Designing a minibinder against a DUF2573 domain-containing protein

The target, a DUF2573 domain-containing protein from Bacillaceae (possibly just one domain of it): MEQTTFVKQLEALLEKYAELLVGQSDEETTEKVKMYALYTHIAKTMPALAQHWNALYPDAKNEMKALMLEIKRLNEQKRQSGDSSR

The starting binder, 81 residues long: DDDLVDEAIDIMFDFYDILFDDDLSNEEKKEIAREYAERIQELYEEAQERYEDGEIGEDDVDFIRNLYDWIMYVYFKVILQ

Backbone model:
């Protein structure tokens, strides 16, 4: 069984997830969405780990805040351009 | 608007800093979690007013509500479990 097949299929899932979330699936945007989604999952399922990381790397914490805001704004722009109602 | 959403994100991260303070009792953590929930709820009420005034969109209001749900979820996971 080829590992490249599994990896390609998983990458296709993540690219589609980024496209549905923020309207873009270029490599840079998909990586941002992956980082956002993983941090959010860690912060909810392992909050002590997220807090420790935040305290250990305050500059990275601030970058994560900026990333959350960026993802929120991209999602808003995609919804406004393609959605006339809720 | 950016400033309400930025503030809500800051409150979320500040909540994590306080929640794991080993010098706090469980009763103190419950009170602090209530205080952070109230702060987010106040932002939500302000966001609703700005939305009604046409200053911000519904997505900002929904985002702040989701952060409130996030704080409550983590509170129940850490303090009540």
């Amino acid at each position: 069984m080829e590992q490249t097949t599994f990896v390609k299929q998983l990458e296709a899932l993540l690219e589609k997830y980024a496209e549905l979330l923020v309207g873009q699936s270029d490599e840079e945007t998909t990586e941002k969405v992956k980082m956002y989604a993983l941090y959010t999952h860690i912060a909810k399922t392992m909050p002590a780990l997220a807090q420790h990381w935040n305290a250990l790397y305050p500059d990275a914490k601030n970058e994560m805040k900026a990333l959350m805001l960026e993802i929120k704004r991209l999602n808003e722009q995609k919804r406004q351009s393609g959605d006339s109602s809720r | 608007d950016d400033d309400l959403v930025d503030e809500a994100i800051d409150i979320m991260f500040d909540f994590y800093d306080i929640l794991f303070d080993d010098d706090l009792s469980n009763e103190e953590k419950k009170e602090i979690a209530r205080e952070y929930a109230e702060r987010i709820q106040e932002l939500y009420e302000e966001a609703q007013e700005r939305y009604e005034d046409g200053e911000i969109g519904e997505d900002d209001v929904d985002f702040i509500r989701n952060l409130y749900d996030w704080i409550m979820y983590v509170y129940f996971k850490v303090i009540l479990q």

The site lies on the target's helices. It is rich in positive charge, with Lys44, Lys61, Lys65, Lys72, Arg73 and Arg79, and also includes acidic Glu76, polar Gln51 and Asn54, and nonpolar Ala43, Pro47, Met64, Met68 and Leu69. The binder faces it with helices 1 and 3.

Every structure and outcome here comes from comparing computer-predicted interfaces, and nothing is measured. Substitutions are always in the binder, and each variant is made from and judged against the parent, the best design so far.

1. Phe13, on helix 1, nestles among target Tyr39, Asn54, Lys61, Met64, Lys65 and Met68. If only variants predicted to improve binding are worth making, does Phe13Met qualify? It doesn't; predicted binding falls sharply. The variant cannot be placed reliably on the target, suggesting that a flexible chain fills this pocket less well than an aromatic ring.

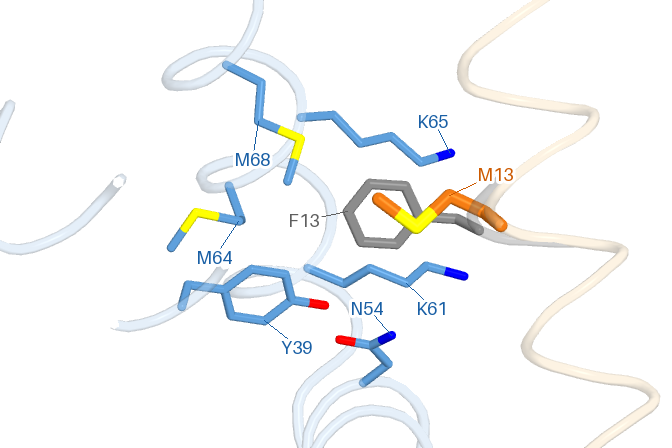
Phe13Met is overlaid on the parent's pose near target Tyr39, Met64 and Met68, with the old side chain gray, the new one orange and target residues blue. Dashes in these pictures mark polar contacts in a single prediction; the text counts only contacts that most of the models share.

2. Asp6 grazes target Leu69, Glu58 has no steady partner, Asp60 pairs with target Lys72 near Glu76, and Val74 touches target Pro47. Would Asp6Thr/Glu58Asp/Asp60Trp/Val74Ala be a gain or a loss? A large predicted loss, with no dependable binding arrangement. Losing the salt bridge may contribute, but no substitution can be singled out.

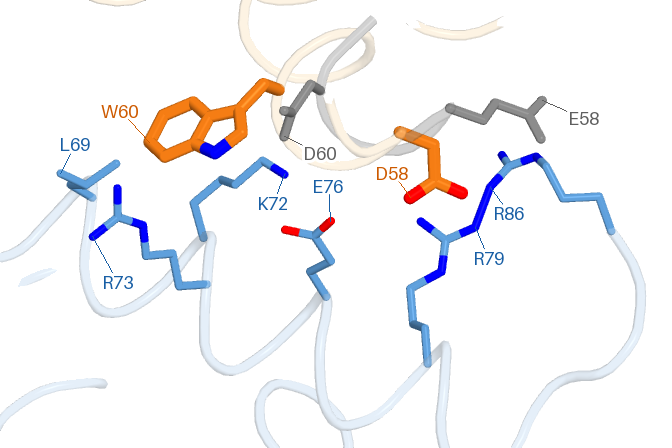
Asp60Trp and Glu58Asp are overlaid on the parent's pose near target Lys72, Glu76 and Arg79.

3. Tyr16 lies against target Ala43, Pro47 and Gln51 and hydrogen-bonds to the Ala43 backbone. Does Tyr16Phe reduce binding? Yes, predicted binding drops steeply, and the binder's placement becomes uncertain. Only a hydroxyl is removed, so an aromatic ring here probably depends on that hydrogen bond to anchor it.

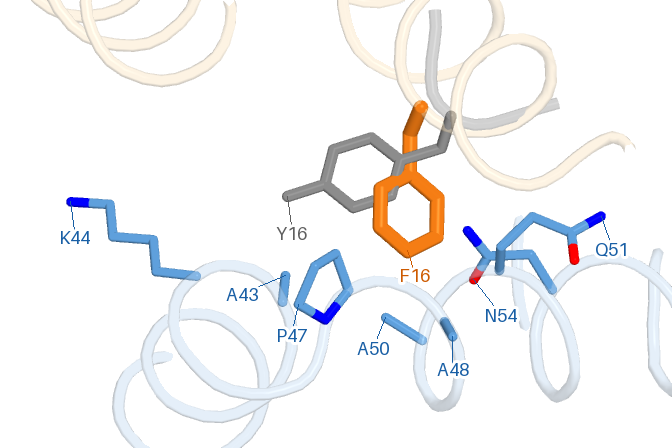
Tyr16Phe is overlaid on the parent's pose near target Ala43, Pro47 and Gln51.

4. Phe63, on helix 3, rests against target Lys72. Is it true that Phe63Asn would leave binding unaffected? No, binding is expected to drop greatly, and no convincing complex emerges. A small polar amide is probably a poor cover for the hydrocarbon stretch of the lysine.

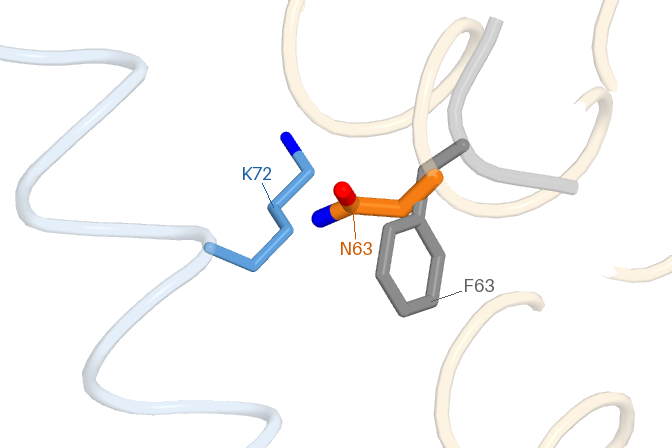
Phe63Asn is overlaid on the parent's pose beside target Lys72.

5. Trp70 spans target Thr40, Lys44 and Met68. With a budget only for improvements, does Trp70Ser qualify? It doesn't; modelled binding is far weaker. The binder finds no clear seat, plausibly because serine supplies almost none of the lost nonpolar surface.

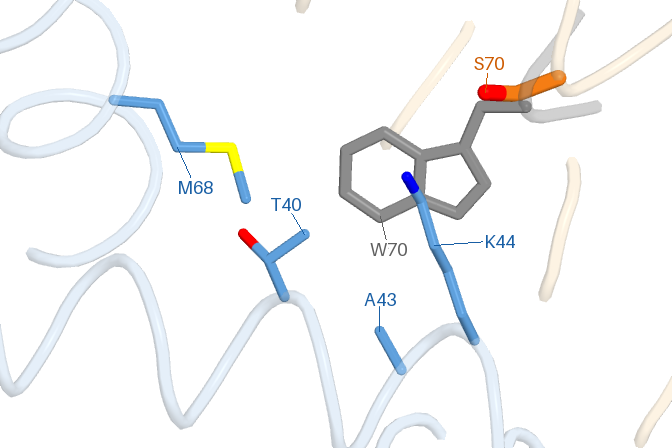
Trp70Ser is overlaid on the parent's pose near target Thr40, Lys44 and Met68.

6. Would Phe63Leu, which swaps the ring against target Lys72 for a branched nonpolar chain, be a gain or a loss? A predicted loss, though milder than with asparagine. Leu63 still touches Lys72, but binder Trp70 loses contact with target Met68. Nonpolar character seems to do part of the job, with the ring's size or shape adding more.

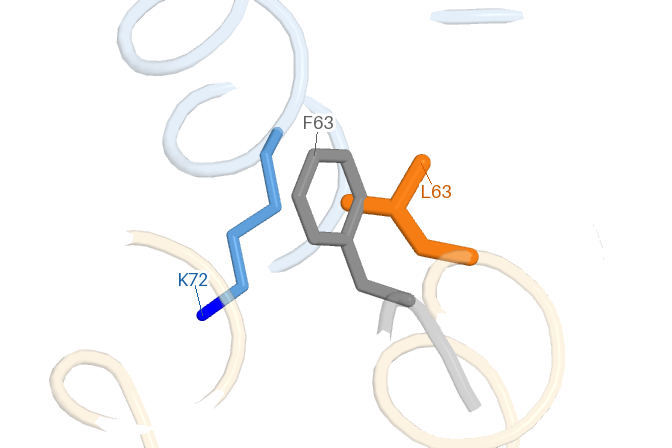
Phe63Leu is shown beside target Lys72.

7. Asp3 has no steady partner, Asp6 brushes target Leu69, Tyr16 bonds to target Ala43, and Lys77 touches target Thr45. Does Asp3Val/Asp6Lys/Tyr16Phe/Lys77Met reduce binding? Yes, by a wide margin in the prediction, leaving no trustworthy contacts to inspect. Tyr16Phe is damaging alone and could be explanation enough, so the other substitutions remain unjudged.

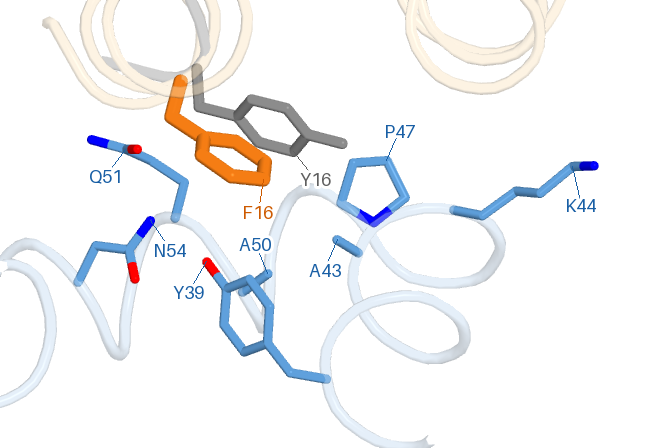
Tyr16Phe is shown with target Ala43, Pro47 and Gln51.

8. Asp59 forms a salt bridge with target Arg79 while pressing against target Glu76. Is it true that Asp59Ala would leave binding unaffected? No, predicted binding rises greatly, and this variant becomes the parent. Ala59 touches both target residues, and binder Glu58 takes up the salt bridge to Arg79. Binder Asp60 and Phe63 gain packing against target Lys72 and Met68 respectively, although binder Asp17 loses its bridge to target Lys61. The likely benefit is relief from repulsion between two acids, while a neighbor keeps the arginine paired.

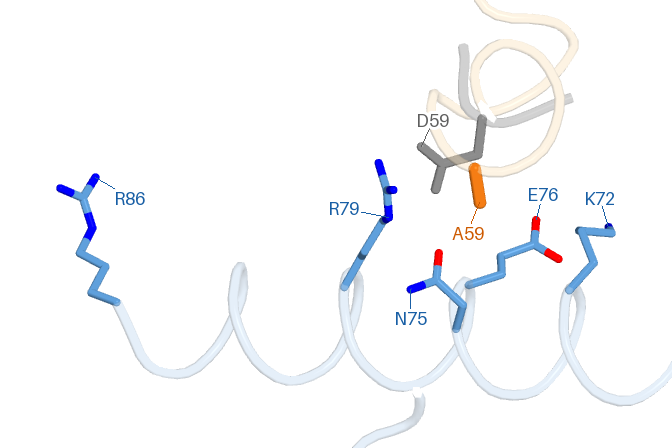
Asp59Ala is shown with target Lys72, Glu76 and Arg79.

9. Asp6 only skims target Leu69, and Ile18 makes no lasting target contact. Does Asp6Ile/Ile18Ala earn a place on a budget reserved for improvements? It does; predicted binding goes up, and both substitutions pass into the new parent. Ile6 settles against Leu69, and binder Asp17 regains its bridge to target Lys61, while binder Val5 and Val78 let go of target Leu69 and Pro47 respectively. Giving a leucine a nonpolar partner is a plausible cause, but Ile18Ala may also contribute.

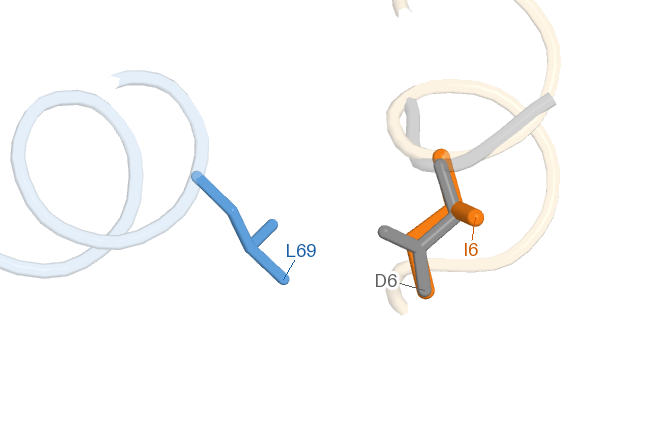
Asp6Ile is shown beside target Leu69.

10. Asn66, on helix 3, has no steady contact with the target. Would Asn66Phe be a gain or a loss? Neither one; predicted binding is about the same, and the parent stays. Phe66 reaches target Tyr36 and Thr40, and the contacts do not explain why this extra packing brings no benefit.

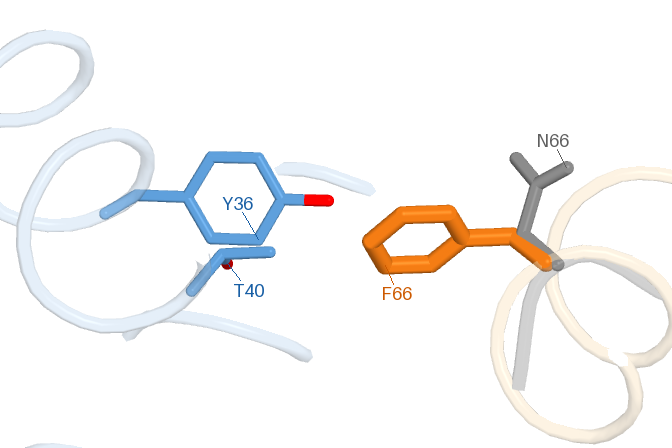
Asn66Phe is shown with target Tyr36 and Thr40.

11. Tyr73 leans on target Lys44. Does Tyr73Ala reduce binding? No, computed binding holds, though the substitution is not carried forward. Ala73 makes no steady target contact, so the ring appears dispensable, perhaps because binder Trp70 also covers that lysine.

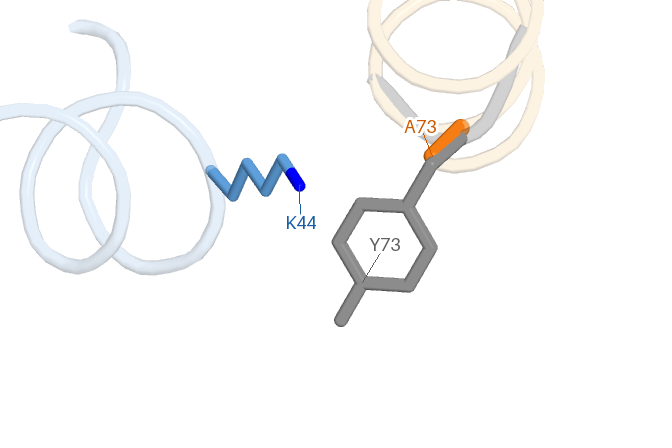
Tyr73Ala is shown beside target Lys44.

12. Tyr16 bonds to target Ala43, Asp17 pairs with target Lys61, Tyr73 meets target Lys44, and Lys77 touches target Thr45 and Pro47. Is it true that Tyr16Arg/Asp17Tyr/Tyr73His/Lys77Glu would leave binding unaffected? No, predicted binding falls a long way, and the complex has no reliable geometry. Replacing two neighboring polar anchors on helix 1 is a reasonable suspect, though their effects are not isolated.

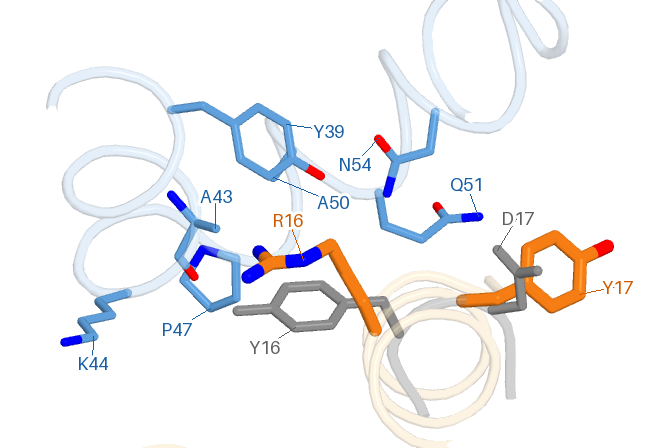
Tyr16Arg and Asp17Tyr are overlaid on the parent's pose near target Ala43, Pro47, Gln51 and Asn54.

13. Ile9 fits against target Lys65, Met68 and Leu69, and in this parent Asp62 forms a salt bridge with target Arg79. If only improvements make the cut, does Ile9Leu/Asp62Asn qualify? It doesn't; predicted binding goes down. Leu9 keeps the same partners, but Asn62 hardly reaches Arg79, and binder Ala59 loses contact with it too. That points toward the lost charge pair, without excluding an effect of leucine's shape.

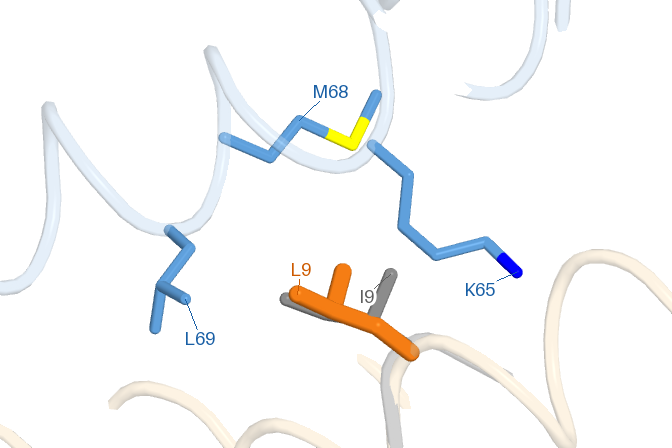
Ile9Leu is shown with target Lys65, Met68 and Leu69.

14. Ile9 covers target Lys65, Met68 and Leu69, while Phe63 now covers target Met68 and Lys72. Would Ile9Ser/Phe63Leu be a gain or a loss? A heavy predicted loss, with no settled placement. Phe63Leu alone costs less in the starting design, which suggests that polar serine adds damage by uncovering the nonpolar patch.

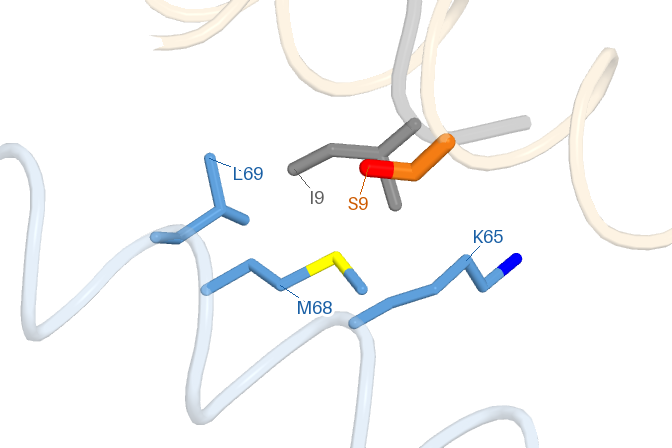
Ile9Ser is shown with target Lys65, Met68 and Leu69.

15. Phe13 still occupies the pocket that includes target Tyr39, Met64 and Met68. Does Phe13Gln reduce binding? Yes, modelled binding is much weaker, and the binder's position is poorly defined. With both methionine and glutamine faring badly, the pocket seems to favor a broad, rigid ring.

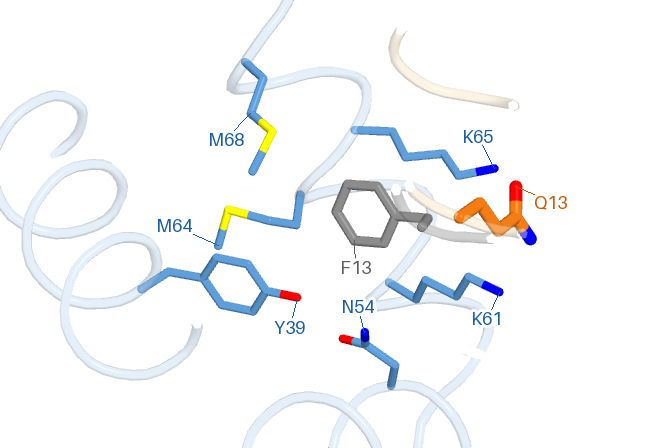
Phe13Gln is overlaid on the parent's pose near target Tyr39, Met64 and Met68.

16. Tyr16 bonds to target Ala43, Asp17 and Asp60 pair with target Lys61 and Lys72, and Tyr73 touches target Lys44. Is it true that Tyr16Phe/Asp17Gln/Asp60Ala/Tyr73Leu would leave binding unaffected? No, a large drop is predicted. Phe16 touches target Ala43 and Pro47 without the hydrogen bond, Gln17 makes a backbone hydrogen bond with target Gln51, Ala60 scarcely reaches Lys72, and Leu73 stays on Lys44. Binder Trp70 also loses target Ala43 and Met68. The missing hydroxyl and salt bridges probably outweigh the new bond, though their shares are unknown.

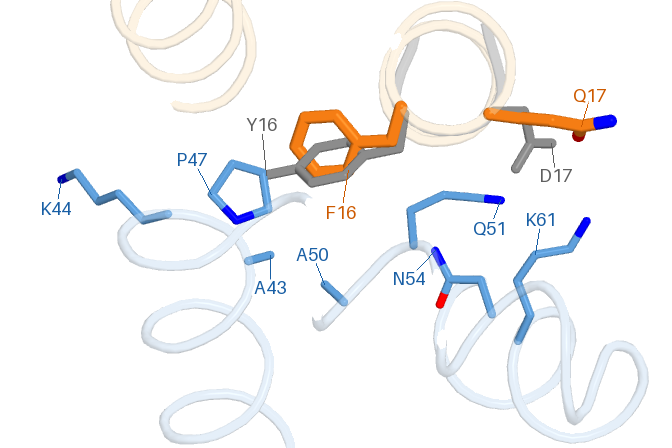
Tyr16Phe and Asp17Gln are shown with target Ala43, Pro47, Gln51 and Lys61.

17. Glu7 and Leu19 lack steady target contacts, Tyr16 engages target Ala43, Pro47 and Gln51, and Trp70 covers target Thr40, Ala43, Lys44 and Met68. With a budget only for improvements, does Glu7Gln/Tyr16Ile/Leu19Gly/Trp70Ile qualify? It qualifies; predicted binding goes up, and the variant becomes the parent. Ile16 lies against target Ala50 and Gln51, and Ile70 against target Lys44. Binder Asp17 gains a hydrogen bond to target Asn54, while binder Phe63 and Val74 reach target Tyr36 and Lys44 respectively. Neither the tyrosine's hydrogen bond nor the tryptophan is therefore required in every setting. Smaller nonpolar side chains may let the helices settle differently, but no one substitution can take the credit.

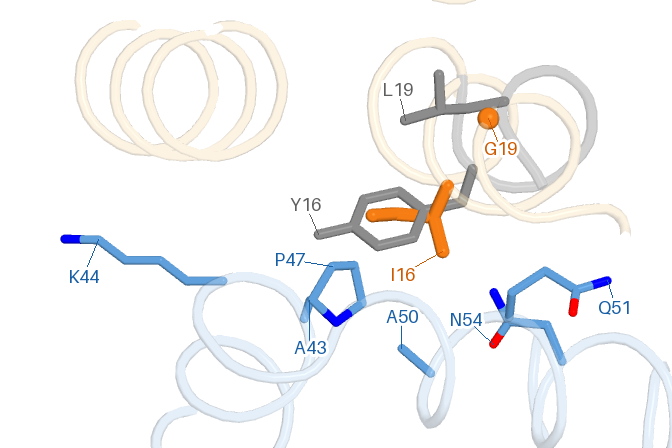
Tyr16Ile and Leu19Gly are shown with target Ala43, Pro47, Ala50 and Gln51.

The best design overall carries Asp6Ile/Glu7Gln/Tyr16Ile/Ile18Ala/Leu19Gly/Asp59Ala/Trp70Ile. Its interface is confidently modelled, and it is predicted to bind far better than the starting design.

Its sequence: DDDLVIQAIDIMFDFIDAGFDDDLSNEEKKEIAREYAERIQELYEEAQERYEDGEIGEADVDFIRNLYDIIMYVYFKVILQ

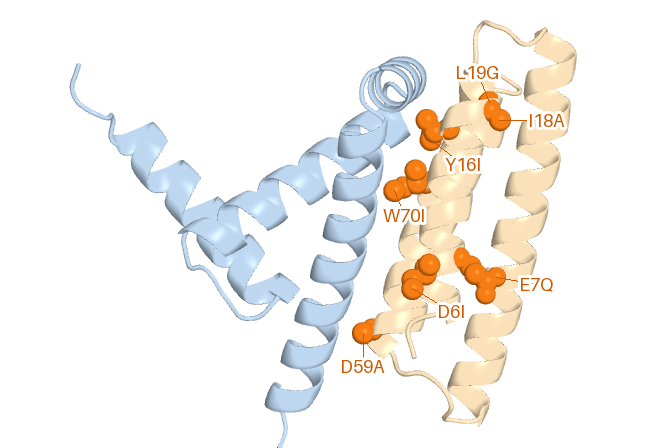
The final complex shows the target in pale blue and the binder in pale orange, with side chains that differ from the start as orange spheres.

The predictions favor a binder with a nonpolar core around target Met68. Phe13 and Phe63 do better than every replacement tried, and a branched nonpolar residue appears to suit binder position 9, and possibly position 6 beside target Leu69. Around this core, the favored designs keep acids opposite the target's positive charges: binder Asp10 with Lys65, Asp17 with Lys61, Asp60 with Lys72, and Glu58 and Asp62 with Arg79, although none of these acids is tested alone. Binder position 59, against target Glu76, strongly prefers small, neutral alanine to aspartate.

Binder positions 16 and 70 accept tyrosine and tryptophan, or two isoleucines when accompanied by Gln7 and Gly19. Adding a ring at binder position 66 or removing one at 73 matters little. The predictions argue against phenylalanine at 16, methionine or glutamine at 13, and small polar side chains at 63, 70 and probably 9.